The starting design is a 126-residue nanobody modelled against the helices and strands of a Spirosoma protein annotated as a transcription-repair coupling factor, of which this sequence may be a single domain.

Target: MFVHTVFFWLRHPESQDDHQALRAGLEGLKSITDITTAYVGTPAETRRPVIDHSYDFALTLVFADKAAHDAYQVHPGHLAFVDKCSHLWERVQIYDAVS

Starting nanobody: QVQLQESGGGLVQAGGSLRLSCAASERSISDFNMGWFRQGPGKEREFAAAITRIVDKAYYADSVKGRFTISRDNDKNTVYLQMNSLKPDDTAVYYCAANESDDPIVIFGRENIDYWGQGTQVTVSS

Predicted complex (target, then binder):
Amino acid sequence: MFVHTVFFWLRHPESQDDHQALRAGLEGLKSITDITTAYVGTPAETRRPVIDHSYDFALTLVFADKAAHDAYQVHPGHLAFVDKCSHLWERVQIYDAVS
Amino acid sequence: QVQLQESGGGLVQAGGSLRLSCAASERSISDFNMGWFRQGPGKEREFAAAITRIVDKAYYADSVKGRFTISRDNDKNTVYLQMNSLKPDDTAVYYCAANESDDPIVIFGRENIDYWGQGTQVTVSS
């Protein structure tokens, strides 16, 4: 399995419209057939010093292997997401893991 | 480490055109996602255009789409921004930007940029 996790920090975290736009874009990614499992989330209500809850959205995508992940990265649906939504974030953080 | 140097800025009348250049040294631009950010008076530095490493695809902010074209020349190790139909609102310092990621989403985040140029001023007058 290849697990691709992305955390997004909105440029305007106070904007409800921007939250809704990014959520819609992220939910739209779930239709891409190269993805085995997908989750879109916001920070949980957990508070310990080791927990980073400063992000606005978390995206977790599970792929069968690296080849499926690489196909996702160039998939028309992903390119459309980037085109439509990339103006919304100030920062991203990516963690890629294998099992 | 890559070093980035912009050129081609200046004063231009509204409706005019300019071409910005970003010459890279010490490393090949083929190793990076490349982009242009701009900072207008009293504004934050904001994304304008990018060309991604993996698929060599260009992306544009809505405010410049259809008027600006980003391109790269690997032989000259240079990225260009062709700016047409310039408006007073395009007045800004333009910064070349680079990051070394396989994921194209990183070039759009201002906080994710690994390398910046010094900036070049573009002033659009009526």

Residues are numbered sequentially along each chain, not by an antibody convention. Most of the interface comes from the binder's CDR3 loop. Its I105 lies among target V6, F8, W89, V92 and I94, its D103 hydrogen-bonds to target H4 and Q73, and its residues 110 to 112 run along the target strand from E90 to V92. In CDR2, V55, K57 and Y59 rest against a helical surface formed by target V74, L79, V82 and D83.

All structures and effects here are computed rather than measured, with each outcome resting on how a predicted interface scores. Every trial alters the reference, meaning the best design so far, and is compared with it.

Trial 1 makes the replacement R110E, and predicted binding is essentially unchanged. The arginine lies against target E90 and forms a salt bridge with it. Glutamate gives up both interactions but keeps the hydrogen bond between the two backbones. Since even a charge reversal is tolerated, this salt bridge probably contributes little. The reference keeps R110.

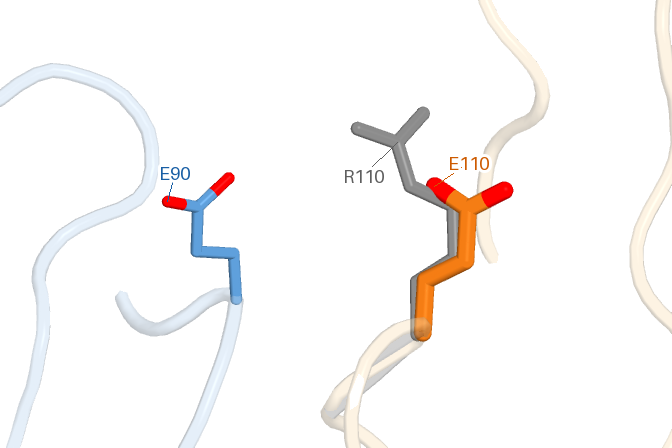
R110E beside target E90, with the old side chain in gray, the new one in orange and the target in blue. Only one of the repeated predictions is pictured each time, with dashes for its possible hydrogen bonds; some don't hold up in repeat predictions, and the text doesn't count them.

Trial 2, I105W, scores far below the reference. Isoleucine fits into the hydrophobic cluster around target F8, W89 and V92, whereas the tryptophan variant cannot be placed reliably, so its contacts are unknown. A reasonable inference is that the indole ring is too large for the space. I105 stays.

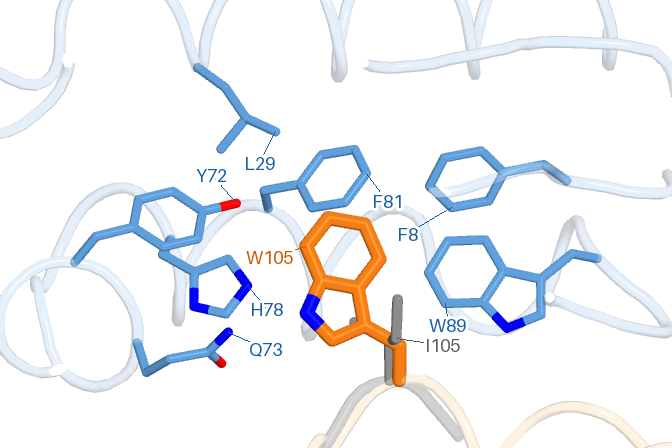
I105W among target residues including F8, H78, F81 and W89.

Trial 3 combines I105V, V106I and N112D, and is strongly disfavored by the calculation. In the reference, I105 fills the hydrophobic cluster, V106 grazes target V92 and I94, and N112 lies along target R91 and V92, hydrogen-bonding to the latter's backbone. The variant has no dependable binding geometry. Valine may underfill the cluster, and aspartate lacks asparagine's side-chain hydrogen-bond donor, but the effects cannot be separated. None is kept.

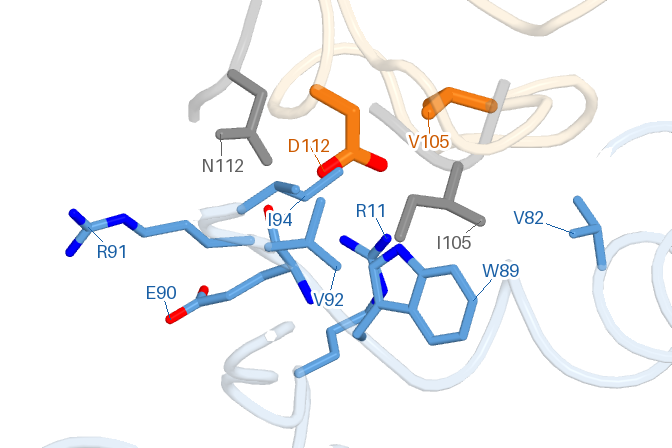
I105V and N112D with target residues including W89, R91, V92 and I94.

In trial 4, R110K scores level with the reference. Lysine preserves the positive charge and the salt bridge to target E90, although the backbone hydrogen bond disappears. Together with trial 1, this suggests that position 110 accepts long polar side chains of either charge. The starting design remains the reference.

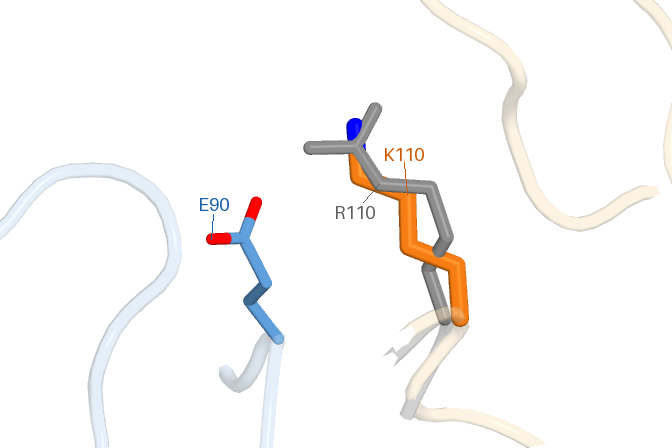
R110K next to target E90.

Trial 5 introduces P104I, which is predicted to improve binding. Proline touches target H78, while isoleucine keeps that contact and also reaches target V82. The branched hydrocarbon plausibly covers more of this helical surface, and removing the proline ring may also let the loop settle differently. This variant becomes the reference.

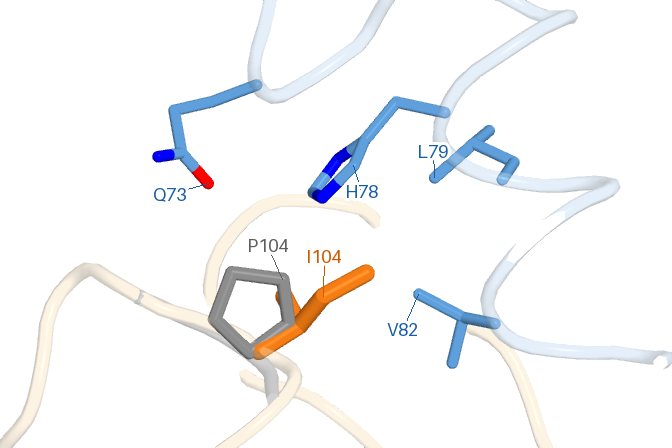
P104I with target Q73, H78, L79 and V82.

Trial 6 makes N99D, D102E and G109A together, and predicted binding is improved. Position 99 has no persistent target contact in either form. D102 only brushes target Q73, but the longer glutamate forms a salt bridge with target K66, while also approaching the like-charged target D70. Alanine at 109 rests on target R91, which glycine only skimmed. Elsewhere, binder F108 loses a contact with target W89. Either new interaction could help, but no replacement is tested alone. All three are carried forward.

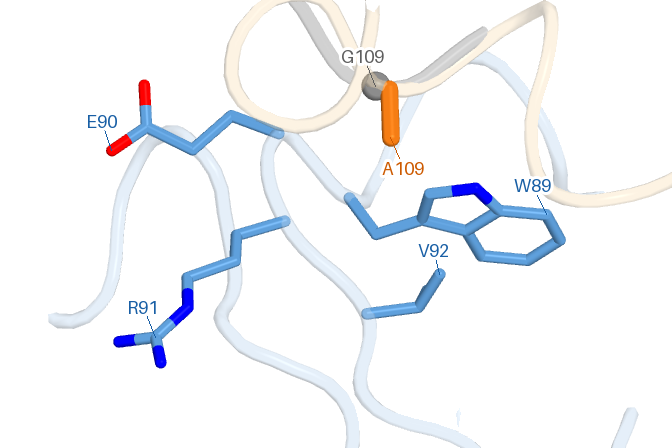
G109A beside target W89, E90, R91 and V92.

Trial 7 tests V106I alone, and it is predicted to impair binding. The added methyl group turns a glancing approach to target I94 into a real contact, and binder I54 gains one with target V74. However, binder I105 loses touch with target V6, and binder R110 loses its backbone hydrogen bond to target E90. The extra bulk may shift the loop, so a locally closer fit need not benefit the whole interface. V106 is retained.

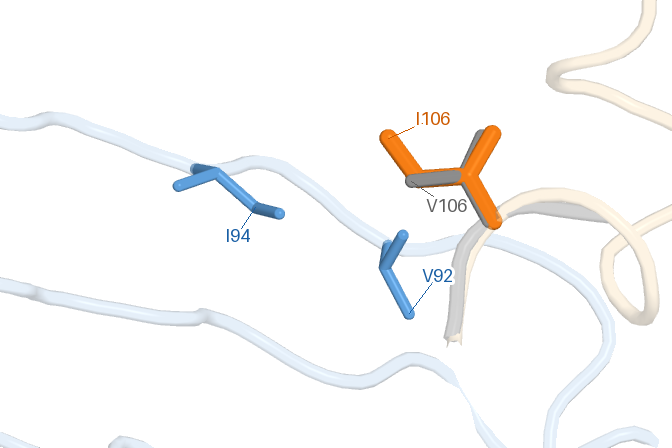
V106I near target V92 and I94.

With D56E, trial 8 leaves predicted binding about where it was. Neither acid engages the target steadily. Salt bridges from binder K57 to target D83 and from binder E102 to target K66 vanish without evident cost, which cautions against crediting the latter for the gain in trial 6. The reference stands.

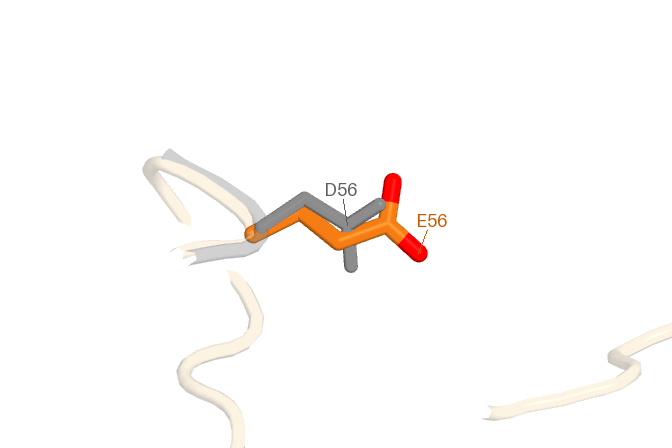
D56E, with no target residue near enough to be drawn.

Trial 9 pairs D103R with F108Y, and predicted binding is greatly reduced. In the reference, D103 hydrogen-bonds to target H4 and Q73 beside target I94, while F108 leans on target V82 and S86. The calculation finds no trustworthy placement for the variant. A long cation could disrupt a polar site suited to a short acid, but the new hydroxyl at 108 may also be responsible. Both replacements are dropped.

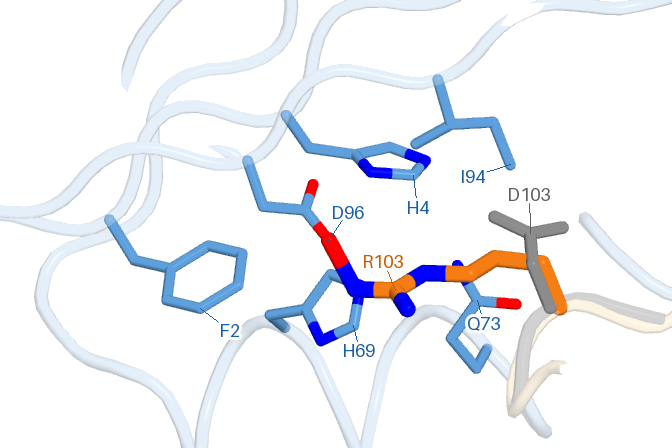
D103R with target residues including H4, Q73, I94 and D96.

Trial 10 brings together Y59F, F108Y and R110E, and scores far below the reference. Both aromatic positions keep their neighbors, and F59 adds target L79. E110 trades the salt bridge with target E90 for one with target R11. Meanwhile, binder K65 replaces binder K57 as the partner of target D83, and binder I105 loses target V6. These shifts do not explain so large a drop. R110E was neutral in the starting design, so suspicion falls on the aromatic replacements, though neither is isolated. The set is discarded.

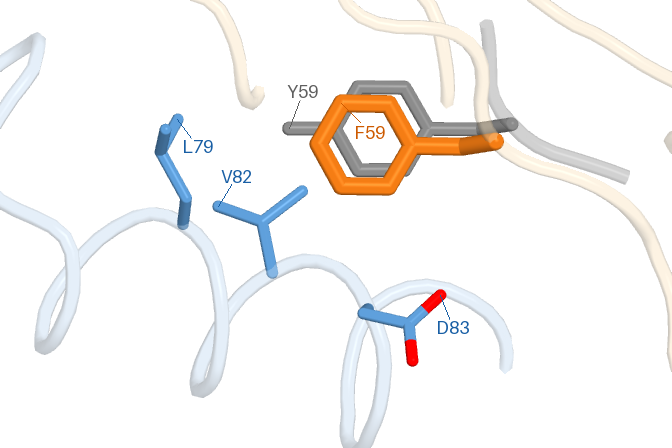
Y59F against target L79, V82 and D83.

Trial 11, V55I, is neither favored nor disfavored by the calculation. Isoleucine keeps valine's contact with target V74 and extends to target L79, while target D83 again switches from binder K57 to K65. Additional hydrophobic contact apparently brings no net benefit here, and V55 stays.

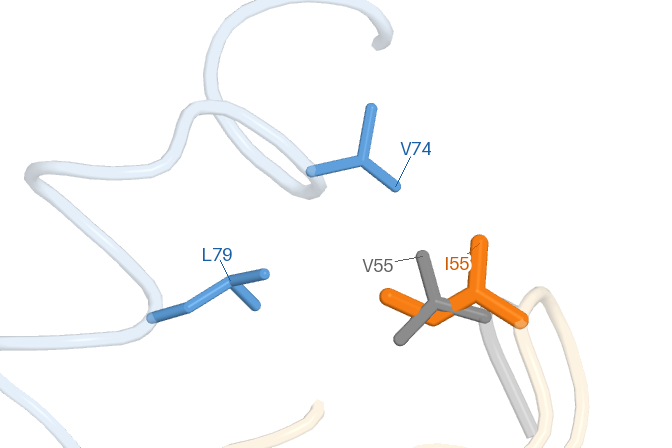
V55I with target V74 and L79.

Trial 12 combines T52L and E111R, and the pair scores above the reference. E111 places a negative charge close to target E90. Arginine turns that likely repulsion into a salt bridge, keeping the backbone hydrogen bond and the contacts with target E90 and R91. Leucine at 52 just reaches target L79, where threonine had no steady contact.

The surrounding interface adjusts too. Binder I54 meets target V74, binder Y59 hydrogen-bonds to the backbone of target L79, and binder I104 gains a backbone hydrogen bond to target Q73. Binder K57 loses its bridge to target D83, and binder I105 loses target V6 and I94. The charge reversal is an attractive explanation, but T52L may share the credit. Both enter the reference.

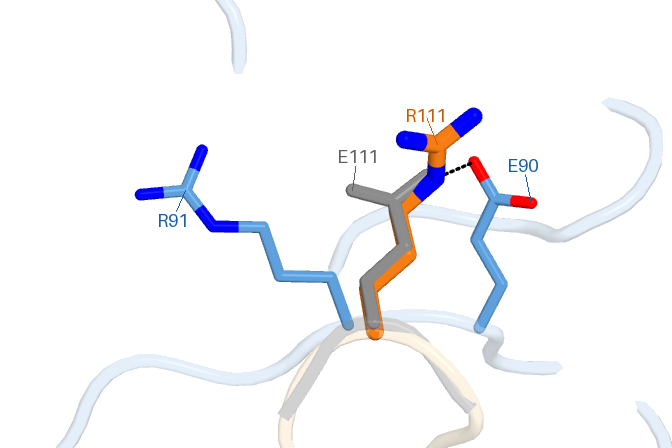
E111R beside target E90 and R91.

Trial 13 makes N33H, K57Y and D114E, with no appreciable change in predicted binding. Positions 33 and 114 lack lasting target contacts before and after. Tyrosine at 57 gives up the lysine's contact with target L79, which suggests that this contact is dispensable. The reference is not altered.

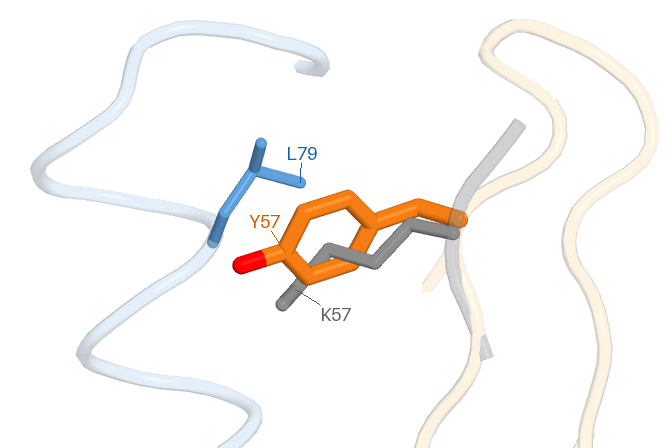
K57Y near target L79.

In trial 14, I54N and K57Y together are predicted to impair binding. Position 54 loses its contact with target V74, and position 57 its contact with target L79. Because K57Y was tolerated in the previous combination, I54N is the likelier cause. Neither is adopted.

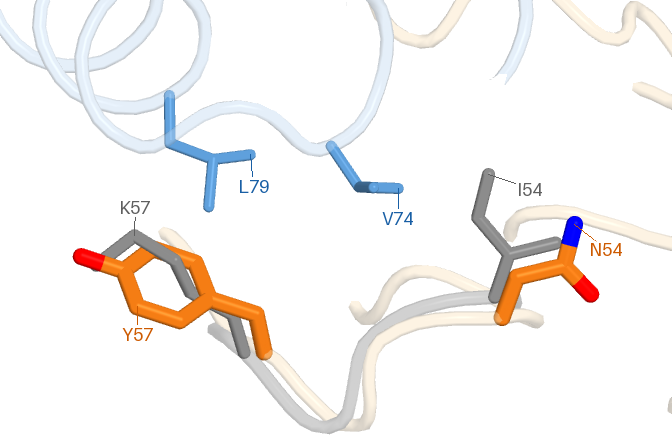
I54N and K57Y with target V74 and L79.

Trial 15 introduces S101G and scores about the same as the reference. Neither serine nor glycine holds a target contact. Nearby, binder D103 loses its hydrogen bond to target H4 and approaches the like-charged target D96, so this polar site seems to allow some rearrangement. S101 is kept.

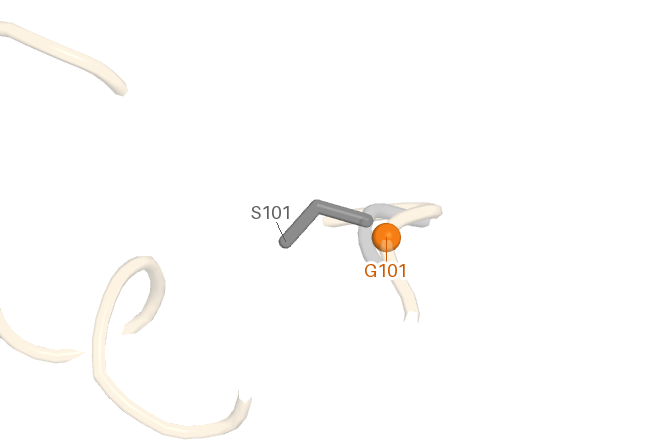
S101G, with no target residue close enough to appear.

Trial 16 joins I54N, K57Y and S101G, and predicted binding is reduced. This time Y57 does lie against target L79, and binder I105 regains target V6 and I94. G101 remains out of contact, and binder D103 again nears target D96. As in trial 14, N54 fails to engage target V74, which points to position 54. The reference is unchanged.

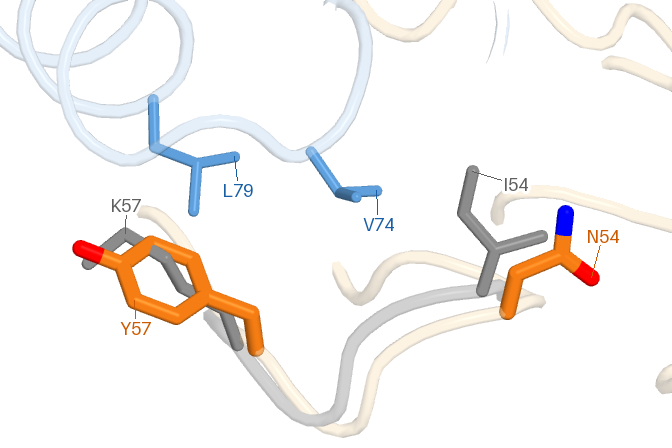
K57Y and I54N alongside target L79 and V74.

Trial 17 isolates I54N, which is disfavored by the calculation. The contact with target V74 is lost again, and a restored contact between binder I105 and target I94 does not compensate. This replacement alone can thus account for the declines in trials 14 and 16, probably because a polar amide is a poor partner for a valine side chain. I54 stays.

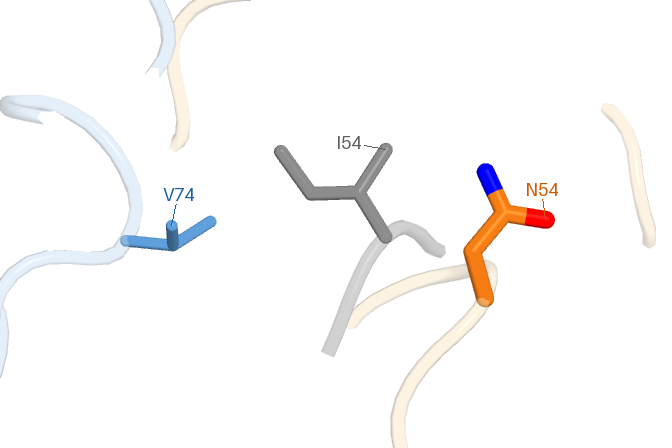
I54N next to target V74.

The best design overall is that of trial 12, carrying T52L, N99D, D102E, P104I, G109A and E111R. It scores far above the starting design, and its interface is predicted with confidence.

Final nanobody: QVQLQESGGGLVQAGGSLRLSCAASERSISDFNMGWFRQGPGKEREFAAAILRIVDKAYYADSVKGRFTISRDNDKNTVYLQMNSLKPDDTAVYYCAADESEDIIVIFARRNIDYWGQGTQVTVSS

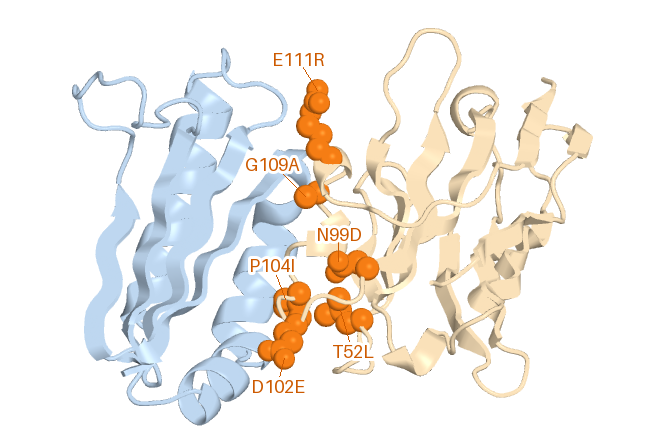
The final complex, with the target in pale blue, the binder in pale orange and side chains that differ from the start as orange spheres.

Against this target, the predictions favor aliphatic side chains of the proper size: isoleucine at binder position 105 among target F8, W89 and V92, at 104 against target H78 and V82, and at 54 against target V74. Around them, the best design keeps D103 at target H4 and Q73, Y59 and F108 beside target V82, and hydrogen bonds from residues 110 to 112 to the backbone of the target strand. Arginine at 111, facing target E90, and alanine at 109, on target R91, belong to favored combinations, whereas the charge at 110 appears to matter little.

The predictions argue against tryptophan at 105, the larger isoleucine at 106 and polar asparagine at 54. Replacements at binder positions 59, 103, 108 and 112 also call for caution, although the evidence there comes only from combinations.